# Redesigning a five-helix minibinder against a Yippee domain

## The starting design and how it sits

The target was a Yippee domain-containing protein from Lamiales, and the sequence used may be one domain of it. The binder was an 87-residue helical minibinder. Every structure and every binding effect described here was calculated by a model; none was measured at the bench.

Target sequence: METTTLVRFDQNEDASFYLCRQCKTHVALQQELLHKIVHNHHGLFNNMVNVALGQNYAVVTDQITATASCINCNSNFGAKFISLKFETPAIKAGRFMIDMTNLLLWKGNRLVYAHTEEPVQNA

Starting binder sequence: MSLEELLERVSDEEFRRDLRSPEVREEYLRRLAEALEEAEREGAEEEVELIIILAYIIVVLGMGFGDMGEEEKELLEEILRRRRRRR

Co-folded model of the target and the binder:
Amino acid sequence: METTTLVRFDQNEDASFYLCRQCKTHVALQQELLHKIVHNHHGLFNNMVNVALGQNYAVVTDQITATASCINCNSNFGAKFISLKFETPAIKAGRFMIDMTNLLLWKGNRLVYAHTEEPVQNA
Amino acid sequence: MSLEELLERVSDEEFRRDLRSPEVREEYLRRLAEALEEAEREGAEEEVELIIILAYIIVVLGMGFGDMGEEEKELLEEILRRRRRRR
């Protein structure tokens, strides 16, 4: 990417990481996923790469989130919690809440859909 | 609607599209606030956590459709304040 230097993870047999479903830009190491929730359709991530944050949005008093999208193709992933006055064990400032249906997962030697882990067809 | 039914519907594309309507988001948040009160009375901490997560999912899905309405903000703030009171 000539205008932006994208982070790339090493693609070897020991590597597992998430990718944007639309453009396959690398977005998070597998270990950054803290929880899969709502029947594995949403994931809470500790950290991500190559993600653009949108306008900060004050949801309620002292609770700020920002939309999170692929920096390469602008596919909407979900949101990042910017500032939270009231945290839970799962929802903490700095974490991302991501729609897993918009991600793929590289599992060492093959590509799967992130939410089902079923193989991508003809991949 | 039960919490389990809502969990399944959040992944449904038609349901996610319906969340474009602030009235729909308000109705679900209202039902979540009621469920939270019941879960707190019963001491069901796992359900309390799930309800807060669902409220955030509804809000996050709705953020792409515009600013929150005042009723929606009030309902979410009520849900978060009740969680605080249990500390």
């Amino acid at each position: 990417m000539e205008t932006t230097t994208l982070v790339r993870f090493d693609q070897n047999e020991d590597a597992s990481f998430y990718l944007c479903r639309q453009c396959k830009t690398h977005v998070a190491l597998q270990q950054e996923l803290l929880h899969k929730i709502v029947h594995n359709h949403h994931g809470l991530f500790n950290n991500m790469v190559n993600v653009a944050l949108g306008q900060n949005y004050a949801v309620v008093t002292d609770q700020i989130t920002a939309t999170a999208s692929c920096i390469n193709c602008n596919s909407n992933f979900g949101a990042k919690f910017i500032s939270l006055k009231f945290e839970t064990p799962a929802i903490k400032a700095g974490r991302f809440m991501i729609d897993m249906t918009n991600l793929l997962l590289w599992k060492g030697n093959r590509l799967v859909y992130a939410h089902t882990e079923e193989p991508v067809q003809n991949a | 609607m039960s919490l389990e039914e809502l969990l399944e519907r959040v992944s449904d594309e038609e349901f996610r599209r319906d969340l474009r309507s602030p009235e729909v988001r308000e109705e679900y948040l209202r039902r979540l606030a009621e469920a939270l009160e019941e879960a707190e009375r019963e001491g069901a901490e796992e359900e309390v956590e799930l309800i807060i997560i669902l409220a955030y999912i509804i809000v996050v899905l709705g953020m792409g459709f515009g600013d929150m309405g005042e009723e929606e903000k009030e309902l979410l703030e009520e849900i978060l304040r009740r969680r605080r009171r249990r500390r």

In the starting model, helix 4 of the binder lay across the middle of the site. Its Y56 hydrogen-bonded to the target's Q63 and packed against the target's F81, I91 and M97. On the same helix, I57 met V38, H42 and M97 of the target, V60 met G78 and A79, and M63 reached Y57, T65, A66 and T67. Helix 1 covered the target's V38 and H41 with L7, V10 and S11, and R16 on helix 2 formed a salt bridge with D99. Helix 5 ran along another edge, where L76 packed on V59 and V60, L80 on Q63, and R84 on F86. Much of the target surface was therefore nonpolar, with polar and charged groups around it.

Each mutant below was built on the best design available at that point, called the current lead.

## Helix 4 and the flanking helices

The first mutant combined Y56→W + L80→N. In the starting design, Y56 sat among the target's Q63, F81, I91 and M97, while L80 packed on Q63 from helix 5. The pair gave a predicted loss, and the starting design remained the lead. Neither new side chain could be placed reliably. Asparagine is polar where leucine was greasy, which may have hurt, but the two replacements cannot be separated here.

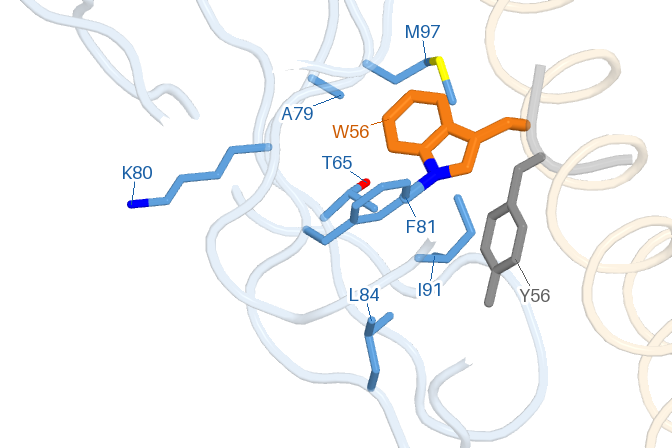
Close-up of Y56→W near target residues T65, A79, K80, F81, L84, I91 and M97, with the old side chain in gray, the new one in orange and the target in blue. These views use one predicted model apiece and draw its polar contacts as dashes; the text counts only contacts that most of the models share.

The next mutant was L7→K. L7, on helix 1, packed on the target's V38. Predicted binding was essentially unchanged, so the lead was kept. The lysine made only light contact with V38 and H39. This position probably lies where a charged, flexible chain costs little.

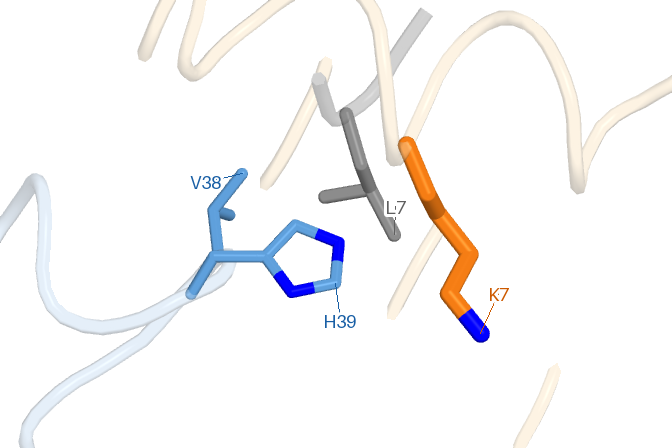
Close-up of L7→K beside target residues V38 and H39.

I53→F came next, on helix 4, where the isoleucine packed on the target's I91. The mutant was predicted to destabilize the complex, and the lead stood. The model found no settled position for the phenylalanine. Its ring is bulkier than isoleucine's side chain, and the space beside I91 may not accommodate it.

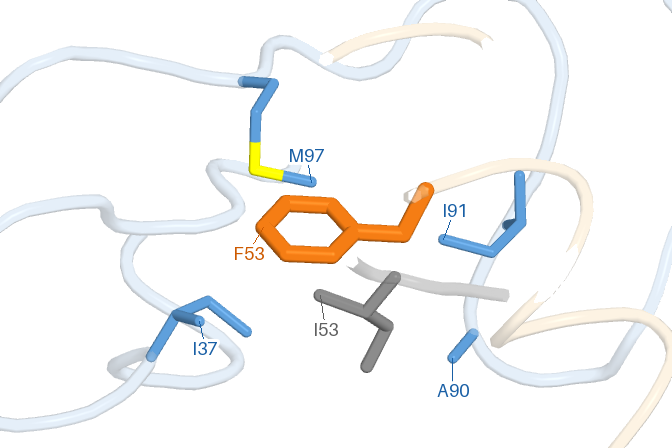
Close-up of I53→F near target residues I37, A90, I91 and M97.

K73→I changed the start of helix 5, where the lysine only brushed the target's V59 and V60. The modelled interaction got weaker, leaving the lead in place. The isoleucine had no dependable placement, and the old contact was so slight that the contacts do not explain the result.

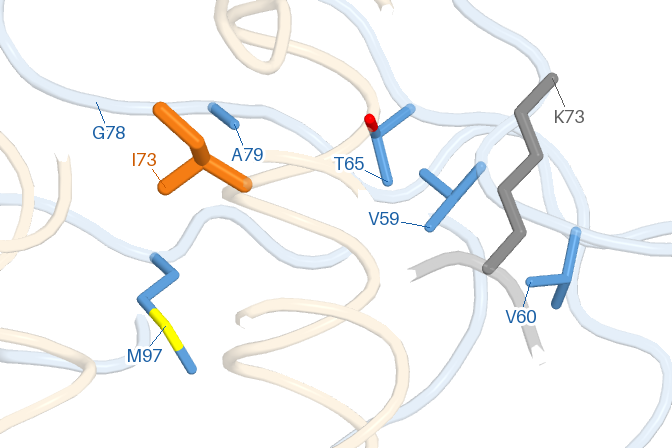
Close-up of K73→I, laid onto the earlier design's pose, with target residues V59, V60, T65, G78, A79 and M97.

## The far end of helix 5

R84→K tested the far end of helix 5, where the arginine packed on the target's F86. The prediction hardly moved, and the lead was retained. Lysine packed on F86 as well, and it carries the same positive charge, which probably accounts for the similar result.

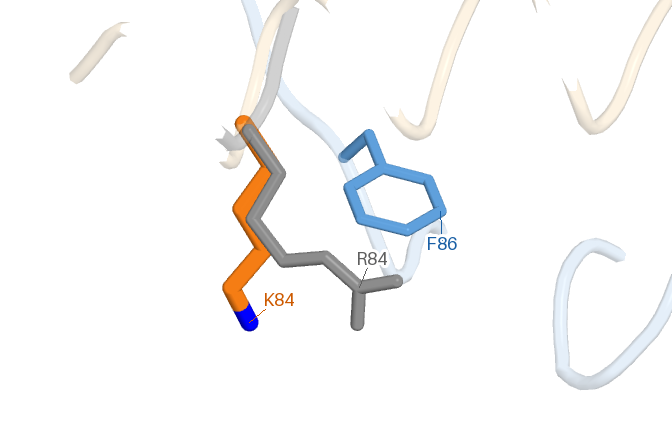
Close-up of R84→K beside target residue F86.

One position earlier, the replacement was R83→Y. R83 had no steady contact with the target. The mutant brought a large predicted gain and became the current lead. Y83 packed on the target's T88, while E49 on helix 4 moved its packing from T88 to P89. S11 gained contact with H39, and L80 lost its contact with Q63. A plausible reason is that an aromatic ring offers a packing surface at a place where the arginine had offered none.

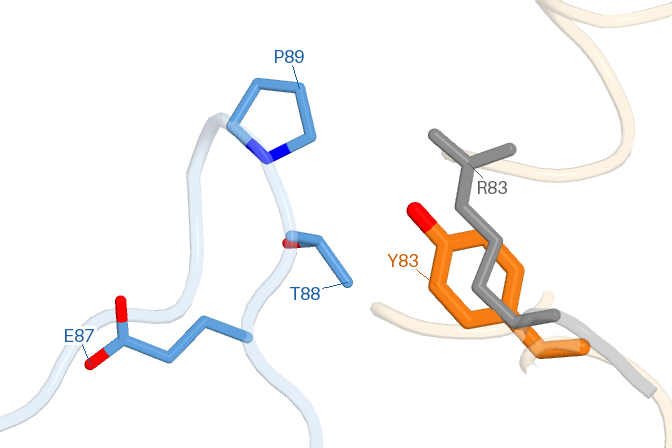
Close-up of R83→Y near target residues E87, T88 and P89.

On this new lead, E77→D shortened an acidic side chain in the middle of helix 5. E77 packed on the target's V60. Predicted binding stayed level, and the lead did not change. The aspartate also packed on V60, so keeping the negative charge while losing a little length seems to be tolerated.

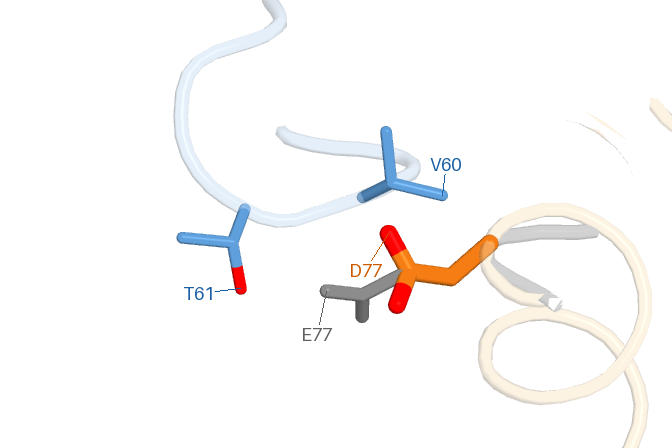
Close-up of E77→D beside target residues V60 and T61.

Two helices were altered together in V10→A + L80→P. V10 packed on the target's V38 from helix 1, and L80 now packed on F86 from helix 5. The double mutant was predicted to destabilize the complex severely, and the lead was kept. Neither replacement was placed with any certainty. Proline tends to disrupt helices, and alanine is smaller than valine, so either change could have contributed; the pair does not say which mattered more.

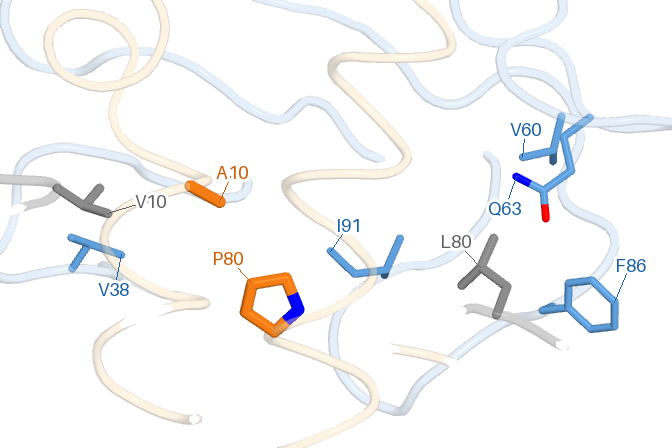
Close-up of L80→P and V10→A, laid onto the earlier design's pose, with target residues V38, V60, Q63, F86 and I91.

## The V59–V60 strand and the V38–H42 stretch

L76→I addressed helix 5 where it crosses the target's V59 and V60, both of which the leucine packed against. The result was a large predicted loss, and the lead remained. I76 kept only a faint contact with V59, and on helix 4 Y56 lost M97 and I57 lost V38. Leucine and isoleucine are equally greasy and the same size, so the shape of the side chain probably matters here.

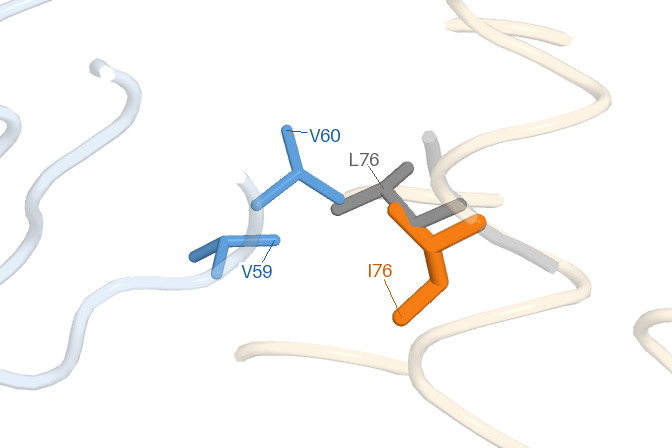
Close-up of L76→I beside target residues V59 and V60.

I57→Q put a polar amide on helix 4 in place of an isoleucine that packed on the target's I37, V38, H42 and M97. The modelled interaction became weaker, and the lead held. Q57 hydrogen-bonded to the target's N40 and packed on N40, H42 and M97, but contact with I37 and V38 was gone. Nearby, L7 gained H39 and V10 lost V38. The new hydrogen bond probably did not repay the lost nonpolar packing.

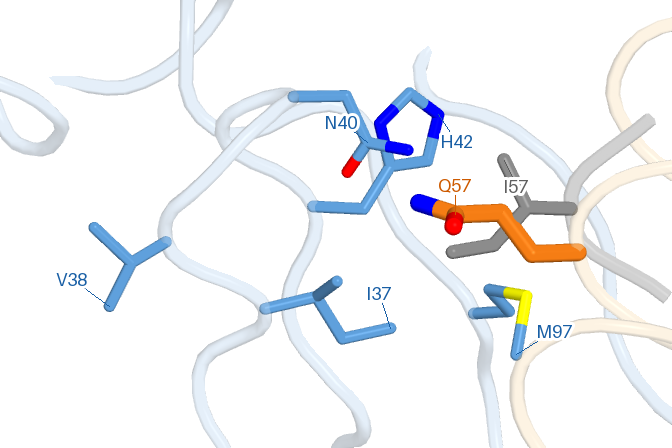
Close-up of I57→Q near target residues I37, V38, N40, H42 and M97.

In S11→G, a helix 1 serine lost its side chain. S11 hydrogen-bonded to the target's H39, packed on H39 and H41, and made a further hydrogen bond to H41 through its own backbone. No real change in binding was predicted, and the lead was unaltered. G11 kept the backbone bond to H41, while E77 gained a hydrogen bond to T61. The surviving backbone bond may be part of why removing the side chain cost so little.

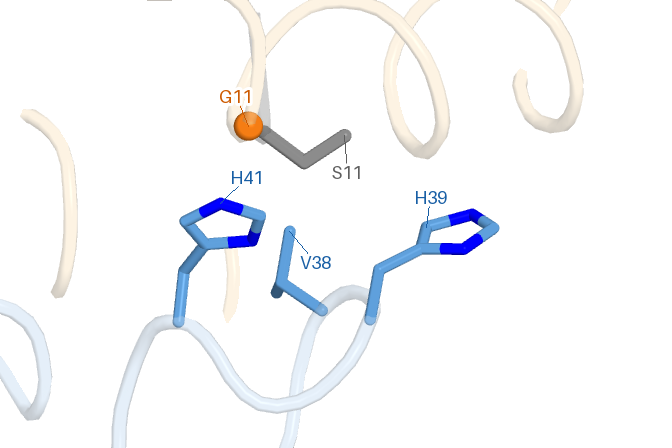
Close-up of S11→G near target residues V38, H39 and H41.

L76→V returned to the helix 5 leucine that packed on the target's V59 and V60. This mutant, too, was predicted to weaken binding greatly, so the lead was not replaced. The valine could not be confidently positioned. It is nonpolar but smaller than leucine and differently branched, which again suggests that greasiness alone does not satisfy this spot.

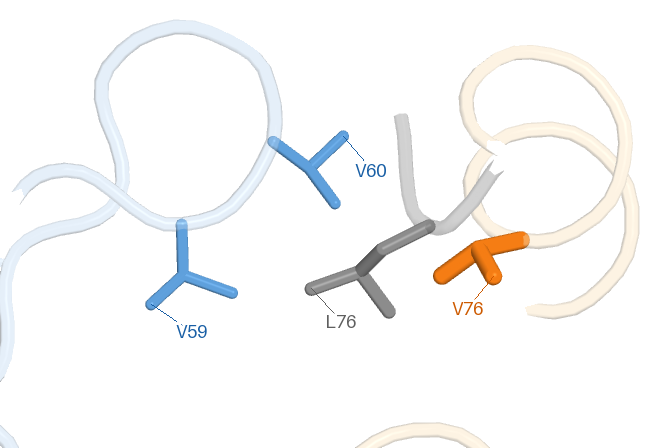
Close-up of L76→V beside target residues V59 and V60.

## Helix ends and the G78–A79 surface

R84→M was made at the end of helix 5, where the arginine packed on the target's F86 and lay close to K85, which has the same charge. There was a predicted loss, and the lead was maintained. M84 still packed on F86, and the like-charge pairing was gone. The one visible cost was distant, as I53 lost its contact with I91. The local contacts therefore do not explain the outcome.

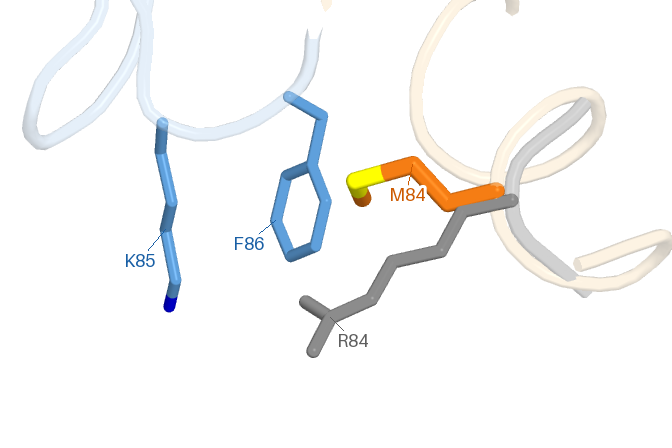
Close-up of R84→M beside target residues K85 and F86.

S11→Y placed a large aromatic side chain where the serine had met the target's H39 and H41. The complex was predicted to be strongly destabilized, and the lead carried on. Y11 actually hydrogen-bonded to the backbone of V38 and H39 and packed on V38, H39 and H41. On helix 4, however, E49 lost P89 and I52 lost T88. The tyrosine's bulk may have disturbed the fit elsewhere, outweighing its local contacts.

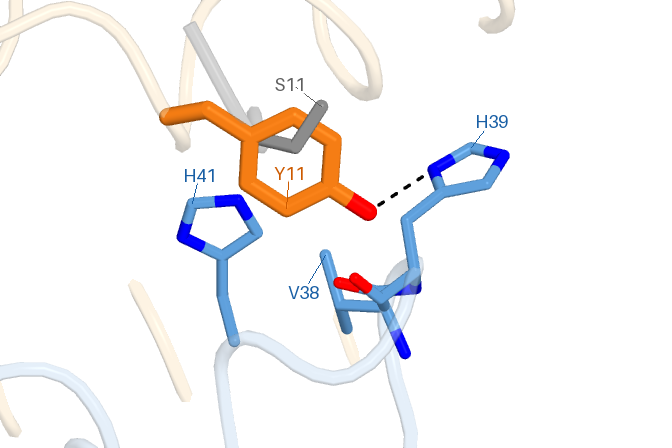
Close-up of S11→Y near target residues V38, H39 and H41.

L7→E + V60→K introduced two charged residues. L7 only grazed the target's V38 and H39, whereas V60 on helix 4 packed on G78, A79 and M97. The pair produced a large predicted loss, and the lead was left as it was. Neither side chain had a trustworthy placement. A long, charged lysine is a poor match for the nonpolar surface around V60, which makes it a likely contributor, but the glutamate's share is unknown.

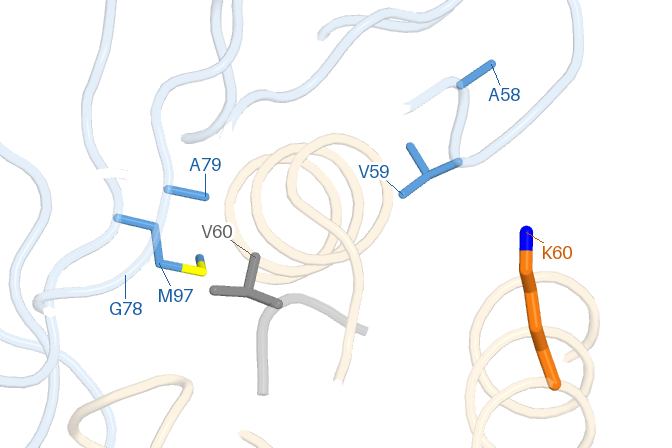
Close-up of V60→K, laid onto the earlier design's pose, with target residues A58, V59, G78, A79 and M97.

## The aromatic site and the edge of helix 5

Y56→W was then made alone. The tyrosine in the current lead hydrogen-bonded to the target's Q63 and packed on F81, I91 and M97. The single mutant was predicted to stabilize the complex, a plain gain, and it became the current lead. W56 kept its packing on F81, I91 and M97 but gave up the bond to Q63. M63 gained A79, E77 gained a hydrogen bond to T61, and S11 lost H39. Tryptophan's larger aromatic surface probably suits this mostly nonpolar site well enough to offset the missing hydrogen bond.

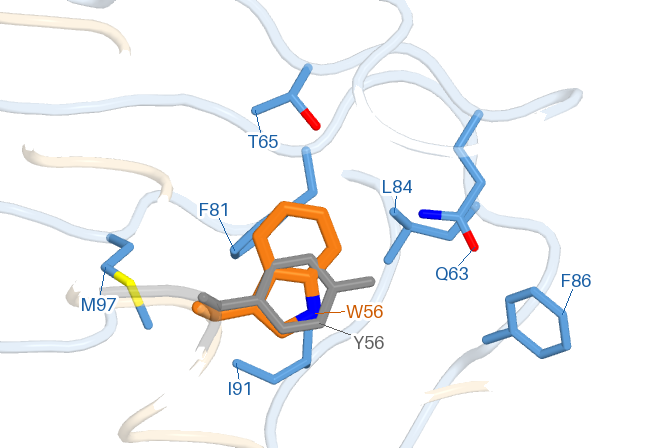
Close-up of Y56→W near target residues Q63, T65, F81, L84, F86, I91 and M97.

With W56 in place, L80→I modified helix 5, where the leucine packed on the target's V60 and F86. The modelled interaction weakened, and the lead was preserved. I80 held on to F86 but lost V60. W56 gained T65 and L84, while E77 lost its hydrogen bond to the backbone of T61. The two side chains are the same size, so the different branching of isoleucine may be what cost the V60 contact.

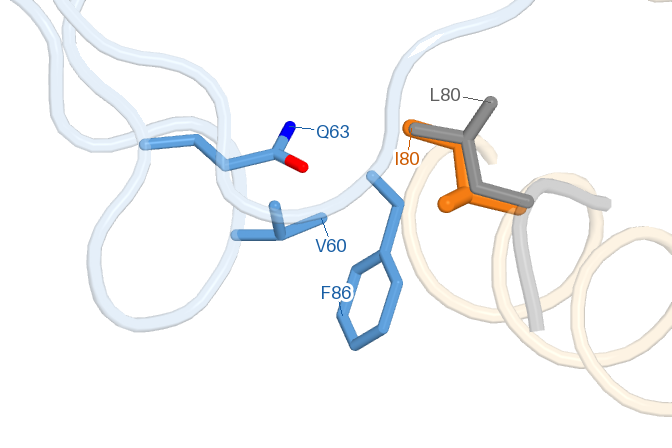
Close-up of L80→I near target residues V60, Q63 and F86.

A35→V + R84→A paired a helix 3 position that had no steady contact with the target and the helix 5 arginine that packed on F86. The double mutant gave a predicted gain and was taken as the current lead. V35 still made no steady contact, and A84 still packed on F86. S11 gained a hydrogen bond to the backbone of V38 and packing on H39, and W56 gained T65. Against that, M63 lost V59, L76 lost V60, and E77 lost its bond to T61. These mixed changes do not explain the gain, and the credit cannot be divided between the two replacements.

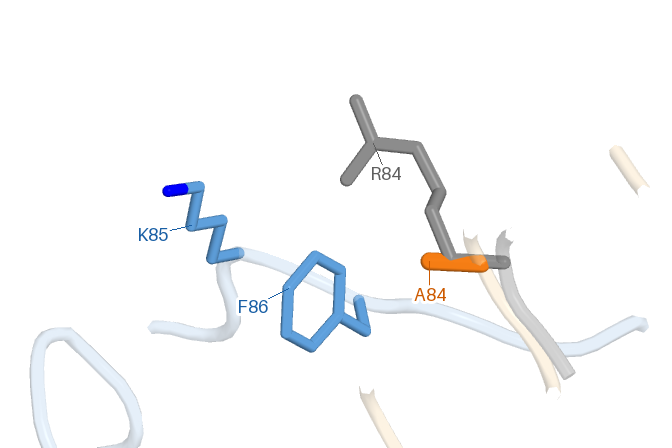
Close-up of R84→A beside target residues K85 and F86.

## The final design

The last lead was the best design overall. It carried R83→Y, Y56→W, A35→V and R84→A, and its predicted binding was far better than that of the starting design. Whether it binds in reality is unknown.

Final binder sequence: MSLEELLERVSDEEFRRDLRSPEVREEYLRRLAEVLEEAEREGAEEEVELIIILAWIIVVLGMGFGDMGEEEKELLEEILRRYARRR

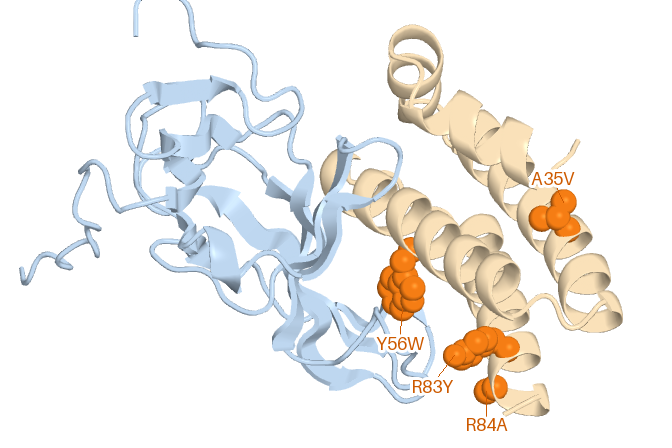
The whole final complex, with the target in pale blue, the binder in pale orange, and the side chains that differ from the start as orange spheres.

## What this target wants from a binder

The predictions favored a nonpolar helix 4 laid across the target's central strands. Position 56 called for a large aromatic side chain facing F81, I91 and M97, with tryptophan preferred over tyrosine when tested alone. Positions 53 and 57 favored isoleucine: phenylalanine was worse at the first, and glutamine at the second. V60 packed on G78, A79 and M97, and lysine there looks unwise, though it was tried only alongside a change at L7.

Helix 5 was the more exacting partner. L76, against V59 and V60, tolerated neither isoleucine nor valine. L80 also favored leucine: isoleucine alone was worse, while asparagine and proline were tried only in pairs that lost. Tyrosine at 83, packing on T88, was the clearest single improvement. Position 77 accepted either acidic residue, and K73 was better left as lysine than made isoleucine. At position 84, lysine matched arginine and methionine was worse; alanine came with a gain, but only together with A35→V.

On helix 1, position 11 favored a small residue, since serine and glycine were about equal and tyrosine was much worse. Position 7 tolerated lysine, while its glutamate result remains tangled with V60→K. V10 packed on V38, but its own importance was not isolated.

Overall, the predictions favored well-shaped greasy side chains over the nonpolar strands and an added aromatic ring near T88. They advised against polar or charged groups in the core, bulk at position 11, and any assumption that one greasy residue can stand in for another. New local contacts were not a reliable guide on their own: both Q57 and Y11 gained hydrogen bonds in designs that were predicted to bind less well.